# Antibody substitutions against a nuclear transport factor 2 family protein

The target, a nuclear transport factor 2 family protein from Bacteroides thetaiotaomicron: MAMDNMESNKDEISRCYFELYRCMIKKDTKGLERLLDEKFMLVHMTGMKQSKREFLRCIADSILNYYSCDDTRQSITIDGEKAHCTGKSKVNAAVFGGLQHTWNLQLDIDFRKENGHWLITKARASNLKSGI

The starting antibody Fv (H: heavy, L: light, each numbered sequentially; target residues are unprefixed): VH: EVQLQQSGPELVKPGASVKISCKASGYTFTDQPMNWVKQSHGKSLEWIGDINLEIDKISYNQKFKARATLTVDKSSSTAYMELRSLTSEDSAVYYCVKNGRGKDSGTGTIVWGTGTTVTVSS VL: DIVMTQSPASLAVSLGQRATISCRASKSLIEYDFTLLHWYQQKPGQPPKLLIYLASFLDSGVPVRFSGSGSGTDFTLNIHPVEEEDVATYYCQHRYYGSSTFGSGTKLEIK

Backbone model:
């Protein structure tokens, strides 16, 4: 019973990763409200930080635009009621007035479990260069 | 093939208004923002604004906000830019500009319209 | 707002040689990470055409003799080797949410 919870939790964390991108692509800000902790922070590749409120506004206002997420590889670790996911995906996006481009994106995501549900507390984006 | 076909040249008097059309084809019109850009004769390019059809949001360059109106007719895949209270400084070529592929997983692609020459003369 | 300053205003280059066009931003663009600077080519009588986006990525179908580099405030478009079809005016553009600013242009001619 307790050993099966580890695999179920890994599956749930994996689904949260894909749900995050689905909400970003569809501009589903209600979905993002449920998925993200109130103290959520996104760290962009520049090191620029956005609070949950700022991130949701940027999605709603088309400052951040995501079009697809493909070829995903994940590494998930769980420690009690905390978890971490490193997701590597090909992400097509246009951000901050830039042009649509396909990034090899790494997203490092921190989770905590609250009331039986996993919430995303932090996401940190980095650009994967060819050969890394 | 993506095409942005603009309306023909306009000759107008100072103080009048002009409304320029931009008919889009070769992509799903509502999936991508439409931009408008002014090019004064022999001068650099100026962004007027854009309309994001997915969220029905319009953004204007502050310089033009009081005099410009961006609209669309989704049924005909046509964007419009109206500029009011024209002066001789508004004589320019005006372009509509498509801002990427939208939902397709491609690289960024910008397509410019054919251009509309507006001449403001007394 | 960011002011984009291009230099030179015009240049003449022999066929097969290198053309170097500069664009300077009044503020660092590095804070936006994506180096929101683009290069356009405008041939006489035609609308502008995208050449390079995000400072260094070539648009589809653009010959590899075009290259872009730079970050922060200083950016460069290089054309090597220069060919007759490259006679045009070249513009840099900074684009950010709710704002876009173009450089004043650089006219390239063949010696």
């Amino acid at each position: 019973m307790a050993m099966d919870n580890m695999e179920s939790n890994k599956d749930e964390i994996s689904r949260c990763y894909f749900e995050l991108y689905r909400c970003m692509i569809k501009k589903d800000t209600k979905g993002l409200e449920r998925l993200l902790d109130e103290k959520f922070m996104l760290v962009h590749m520049t090191g620029m930080k956005q609070s949950k409120r700022e991130f949701l506004r940027c999605i709603a206002d088309s400052i951040l635009n995501y079009y697809s997420c493909d070829d995903t590889r994940q590494s998930i670790t769980i420690d009690g009621e905390k978890a971490h996911c490193t997701g590597k995906s090909k992400v097509n996006a246009a951000v901050f007035g830039g042009l649509q481009h396909t990034w090899n994106l790494q997203l490092d995501i921190d989770f905590r479990k609250e009331n039986g549900h996993w919430l995303i507390t932090k996401a940190r984006a980095s650009n994967l260069k060819s050969g890394i | 093939e993506v095409q942005l076909q603009q309306s023909g040249p306009e000759l107008v008097k100072p103080g009048a208004s002009v409304k320029i059309s931009c008919k889009a084809s070769g992509y799903t019109f509502t999936d991508q923002p439409m931009n408008w850009v002014k090019q004064s004769h022999g001068k650099s390019l100026e962004w007027i604004g854009d309309i994001n059809l997915e969220i029905d949001k319009i953004s204007y360059n502050q310089k033009f906000k009081a005099r410009a109106t961006l609209t669309v007719d989704k049924s005909s895949s046509t964007a419009y830019m109206e500029l009011r209270s024209l002066t001789s400084e508004d004589s320019a070529v005006y372009y509509c500009v498509k801002n990427g592929r939208g939902k397709d997983s491609g690289t960024g692609t910008i397509v410019w319209g054919t251009g509309t020459t507006v001449t403001v003369s007394s | 707002d960011i002011v984009m300053t291009q230099s030179p205003a015009s240049l003449a280059v022999s066929l097969g040689q290198r053309a170097t066009i500069s664009c300077r931003a009044s503020k660092s663009l590095i804070e936006y990470d994506f180096t929101l600077l683009h290069w356009y080519q405008q041939k006489p009588g035609q609308p502008p055409k995208l050449l390079i986006y995000l400072a260094s990525f070539l648009d589809s179908g653009v010959p590899v003799r075009f290259s872009g580099s730079g970050s922060g405030t200083d950016f460069t478009l290089n054309i090597h080797p220069v060919e007759e079809e490259d006679v045009a005016t070249y513009y840099c553009q900074h684009r950010y949410y709710g704002s876009s600013t173009f450089g004043s242009g650089t006219k390239l001619e063949i010696k």

Every structure and outcome here is computed by a model, with nothing measured in the laboratory.

## Round 1

Q: What does H:D104Y/L:Y97W do in CDR-H3 and CDR-L3?

A: By the model, it makes binding less likely. H:D104 has no stable contact, while L:Y97 rests against target I63. The variant cannot be placed reliably, so either larger ring could be responsible. The starting design remains the parent sequence.

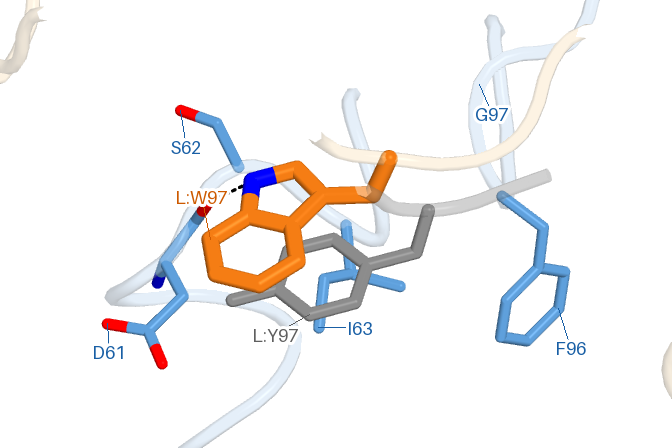
L:Y97W near target I63 and F96, with the old side chain gray, the new one orange and target residues blue. These views use one predicted model apiece and draw its polar contacts as dashes; the discussion ignores those that don't recur across predictions.

## Round 2

Q: What about H:T109R in CDR-H3?

A: This variant is more likely to bind, by the model, and becomes the parent sequence. Threonine makes no lasting contact, whereas arginine lies against target L99 and hydrogen-bonds to the Q100 backbone. Its length and polar tip probably let it reach this loop.

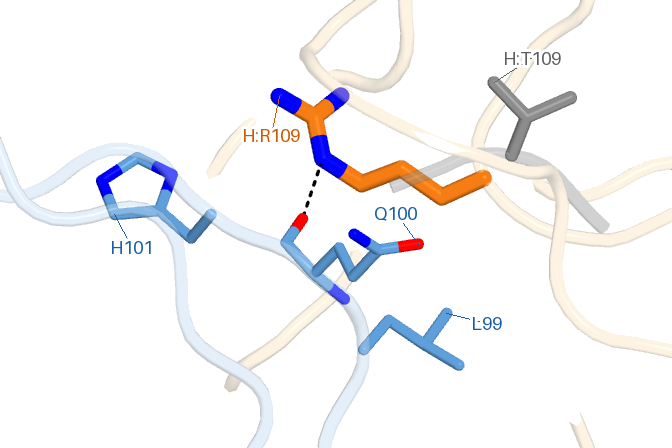
H:T109R beside target L99, Q100 and H101.

## Round 3

Q: How does H:R101N/L:Y32I, in CDR-H3 and CDR-L1, fare?

A: Binding becomes far less likely in the model, and the pair is dropped. In the parent sequence, H:R101 grazes target Q100 and L:Y32 leans on M48. Both side chains shrink, but without a dependable structure their effects cannot be separated.

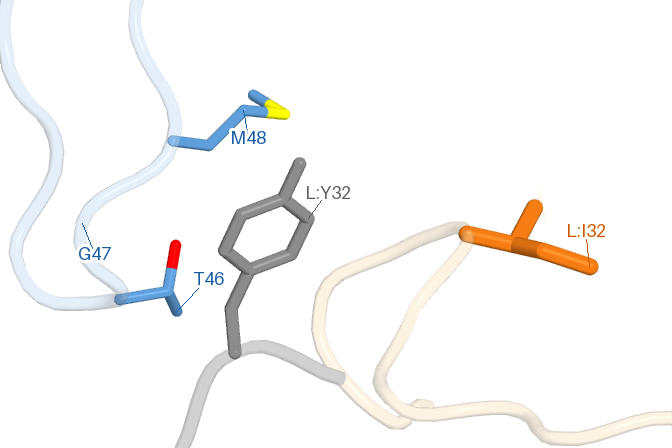
L:Y32I overlaid on the parent pose, near target T46, G47 and M48.

## Round 4

Q: What follows from H:G106D in CDR-H3?

A: The model rates binding much less likely, so glycine stays. H:G106 has no consistent contact in the parent sequence, and the variant's pose is uncertain. Contacts do not explain the loss; the loop may need a backbone shape that glycine adopts more easily.

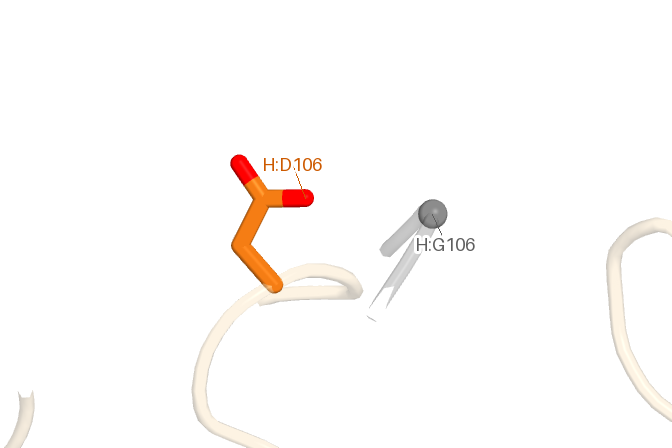
H:G106D overlaid on the parent pose, with no target residue close enough to draw.

## Round 5

Q: What happens with H:I110T/L:R95S, in CDR-H3 and CDR-L3?

A: The pair is far less likely to bind, by the model, and is discarded. H:I110 only brushes target L99, while L:R95 lies against G97 and hydrogen-bonds to its backbone. Serine may be too short for that role, though no trustworthy pose emerges to check.

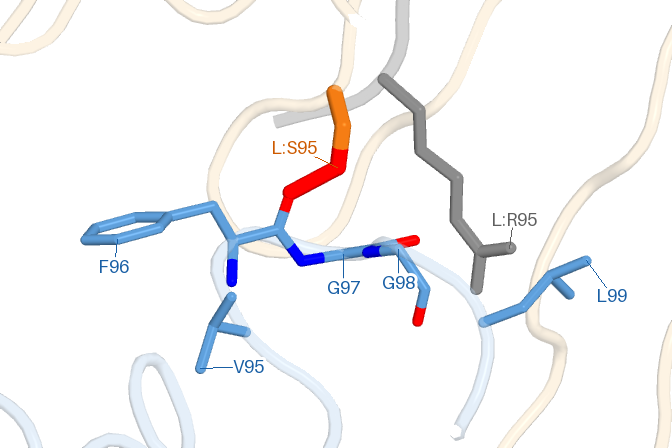
L:R95S beside the target stretch from V95 to L99.

## Round 6

Q: How does H:E54D/L:Y32F, in CDR-H2 and CDR-L1, compare?

A: Predicted binding is much less likely, leaving the parent sequence unchanged. H:E54 sits against target K27, and L:Y32 against M48. Shortening the acid and removing the ring's hydroxyl look mild, yet the model cannot settle on a complex, and the cause is unclear.

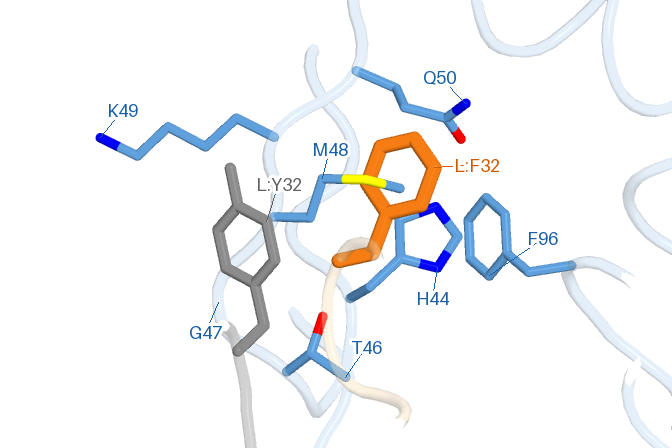
L:Y32F overlaid on the parent pose, near target H44, M48 and F96.

## Round 7

Q: What comes of H:P33Y/H:G100L, in CDR-H1 and CDR-H3?

A: The model finds binding more likely, and both substitutions are kept. Unlike proline, H:Y33 rests on target G97, whose exposed backbone could suit a flat ring. H:L100 skims Q100, as glycine did. Elsewhere, L:Y97 gains F96 and loses D61, H:N52 loses its hydrogen bond to S62, and H:E54 loses its packing with K27. Neither substitution can be credited alone.

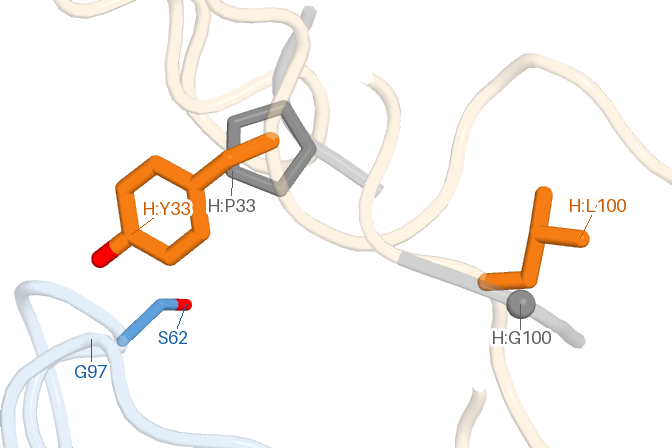
H:P33Y/H:G100L near target S62 and G97, with the old binder overlaid on the new pose.

## Round 8

Q: What does L:F57Y/L:Y96D change in CDR-L2 and CDR-L3?

A: It leaves the antibody less likely to bind, by the model, and is not kept. L:Y57 retains target H101 but loses W103. L:D96 merely grazes F96 and G97, where tyrosine sat against F96. The lost aromatic packing may outweigh new contacts from H:Q32 and H:R101 to Q100.

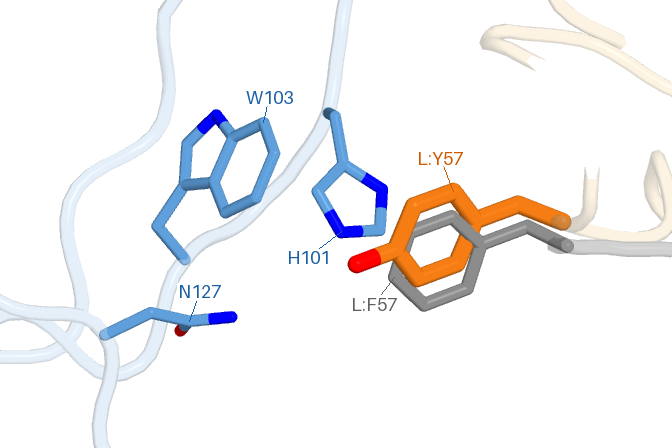
L:F57Y beside target H101, W103 and N127.

## Round 9

Q: What is the effect of H:Y33K in CDR-H1 with L:Y53N in the framework?

A: The modelled chance of binding falls sharply, so both tyrosines stay. H:K33 loses the contact with target G97. L:N53 trades packing and a hydrogen bond with H101 for packing and a backbone hydrogen bond with L99. The pose shifts, and despite some new contacts, the links from H:I55 to D61, H:G102 to Q100 and L:R95 to G97 break. One or both rings may help seat the antibody.

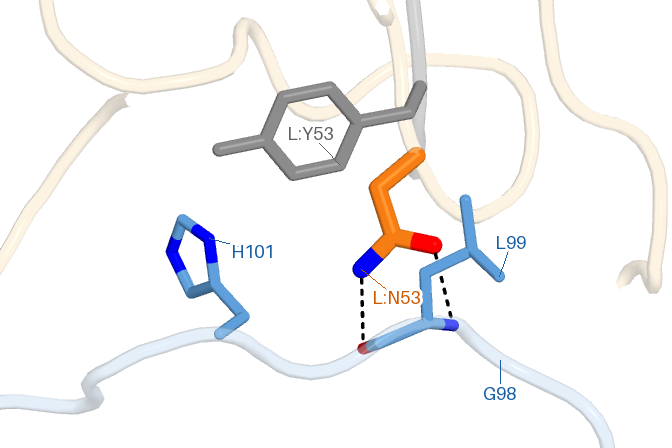
L:Y53N beside target G98, L99 and H101.

## Round 10

Q: How does L:R95N/L:Y96F play out in CDR-L3?

A: By the model, binding is far less likely, and the pair is set aside. L:N95 still hydrogen-bonds to the target G97 backbone, L:F96 still meets target F96, and H:R101 gains Q100. These contacts leave the drop unexplained.

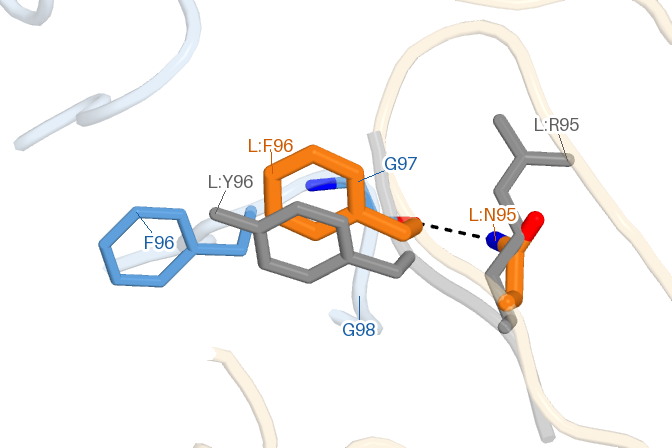
L:R95N/L:Y96F beside target F96, G97 and G98.

## Round 11

Q: And H:Q32V/L:R95S, in CDR-H1 and CDR-L3?

A: This variant is much less likely to bind in the model, so the parent sequence stands. H:Q32 hydrogen-bonds to target Y67 and L:R95 to the G97 backbone; the variant has no reliable pose. Repeated losses on replacing L:R95 suggest that arginine matters, although it is never changed alone.

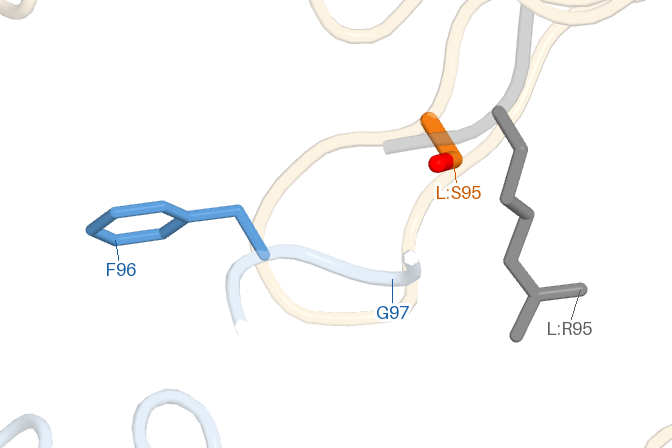
L:R95S near target F96 and G97.

## Round 12

Q: What results from H:I55K/L:I30S, in CDR-H2 and CDR-L1?

A: Binding is predicted to be far less likely, and both isoleucines remain. H:I55 rests against target D61, while L:I30 has no regular contact. Lysine might seem suited to that acidic helix residue, but the model finds no convincing complex. Lost packing or a disturbed CDR-L1 could be responsible.

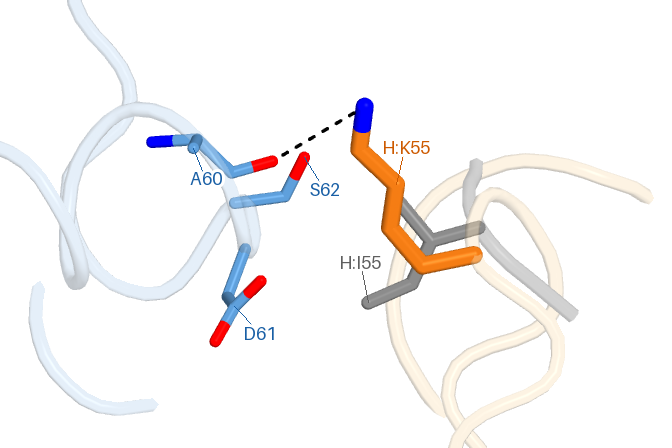
H:I55K beside target A60, D61 and S62.

## Round 13

Q: Where does H:S105Y/L:F57L, in CDR-H3 and CDR-L2, lead?

A: To a design much less likely to bind, by the model, which is dropped. H:S105 brushes target Q100, and tyrosine adds only a glancing contact with N92. L:L57 keeps H101 but loses W103, as tyrosine did there. Phenylalanine may fit these strand residues best, though both comparisons include another substitution.

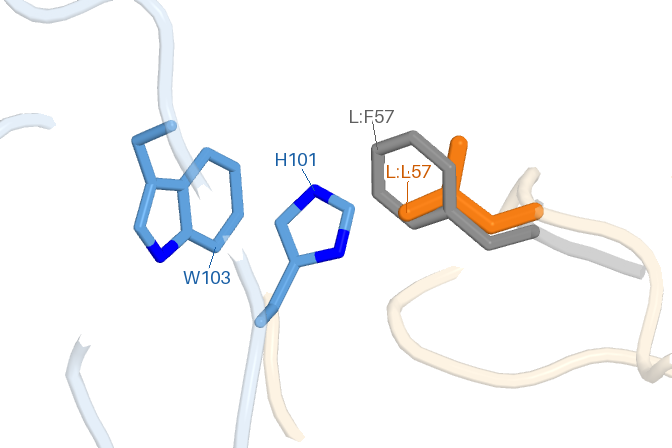
L:F57L beside target H101 and W103.

## Round 14

Q: What does H:E54D/L:Y32I do in CDR-H2 and CDR-L1?

A: It makes binding more likely in the model and gives a new parent sequence. H:D54 hydrogen-bonds to target N65, replacing glutamate's faint contacts with K27, S62, N65 and Y67. Where tyrosine skimmed M48 and F96, L:I32 nestles against H44 and F96 and hydrogen-bonds through its backbone to T46. The smaller residues may fit more closely. Each appeared in an earlier losing pair, so the partner substitution or the changed parent sequence seems to matter.

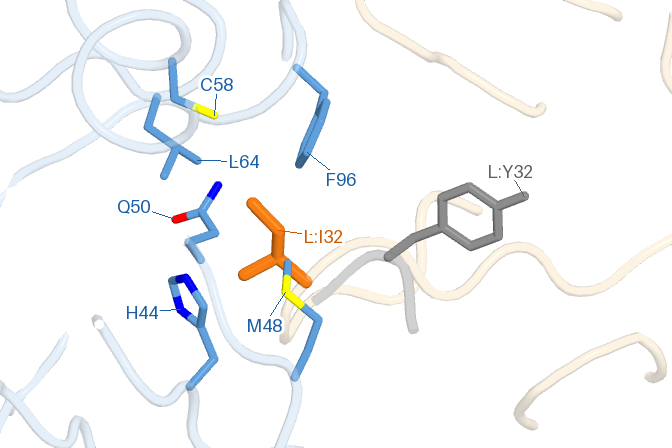
L:Y32I near target H44, M48 and F96.

## Round 15

Q: How does H:Q32L/H:S105N fare in CDR-H1 and CDR-H3?

A: The pair is more likely to bind, by the model, and is carried forward. H:Q32's hydrogen bond and packing with target Y67 give way to light contacts with N65, Y67 and A94. H:S105 hydrogen-bonds to S68 and, through its backbone, to N92 and T102; asparagine only brushes them. The gain is therefore not explained locally. It may arise elsewhere, as L:F34 gains M45 and L:L36 gains G98, although L:D33 loses T46.

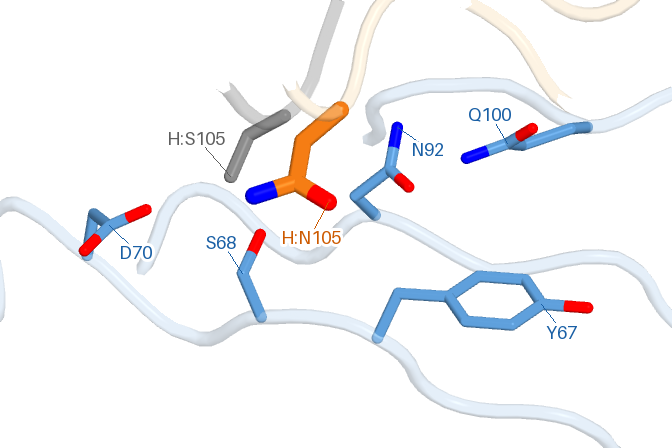
H:S105N near target S68, N92 and Q100.

## Round 16

Q: What happens with L:I32L in CDR-L1?

A: The model judges binding less likely, so isoleucine stays. In the current parent sequence it only grazes target M48, whereas leucine contacts H44, M48, Q50, L64 and F96 and hydrogen-bonds through its backbone to T46. The heavy chain also gains contacts, but L:F34 loses M45 and T46, and H:D54 loses S62. Leucine may win its contacts at the expense of neighbouring L:F34.

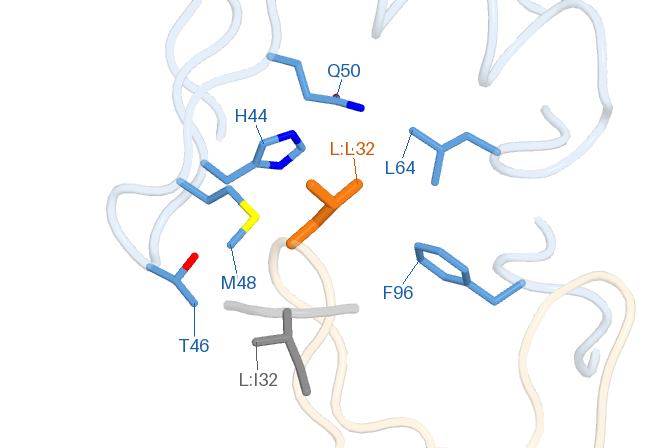
L:I32L near target H44, T46, M48 and F96, with the old binder overlaid on the new pose.

## The resulting design

The best design comes from round 15 and carries H:Q32L/H:P33Y/H:E54D/H:G100L/H:S105N/H:T109R/L:Y32I. By the model, it is far more likely to bind than the start, with a confidently predicted interface.

Its sequence: VH: EVQLQQSGPELVKPGASVKISCKASGYTFTDLYMNWVKQSHGKSLEWIGDINLDIDKISYNQKFKARATLTVDKSSSTAYMELRSLTSEDSAVYYCVKNLRGKDNGTGRIVWGTGTTVTVSS VL: DIVMTQSPASLAVSLGQRATISCRASKSLIEIDFTLLHWYQQKPGQPPKLLIYLASFLDSGVPVRFSGSGSGTDFTLNIHPVEEEDVATYYCQHRYYGSSTFGSGTKLEIK

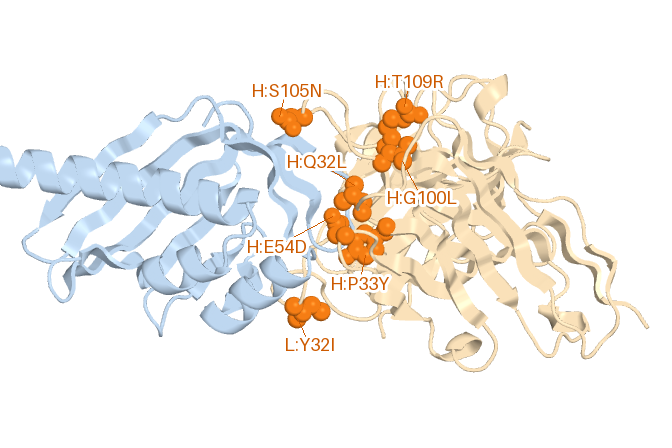
The final complex, with the target pale blue, the binder pale orange and side chains that differ from the start as orange spheres.

## What this target wants

The predictions favor a binder that surrounds the target's F96–Q100 loop. Aromatic and nonpolar side chains cover it: L:F34, L:L36, L:Y96 and L:Y97 at F96, H:Y33 at G97, and H:I110 and L:Y53 at L99. Its backbone takes hydrogen bonds from L:R95 and H:N99, while the backbones of H:G102 and H:G108 bond to Q100, and that of H:G106 to nearby N92.

On the adjoining strand, L:Y53, L:L54 and L:F57 offer rings and nonpolar bulk to H101, with L:L54 and L:F34 covering W103. H:N52, H:D54 and H:I55 meet D61 and S62 with short polar groups and branched packing. Arginine is favored at H:109, although its early contacts are not evident in the final model.

The predictions disfavor aspartate at H:106 and leucine in place of L:I32. Paired substitutions also caution against replacing L:R95, L:F57, L:Y96, L:Y53 or H:Y33. Extra contacts at one position do not ensure better predicted binding, so each substitution is best judged across the whole interface.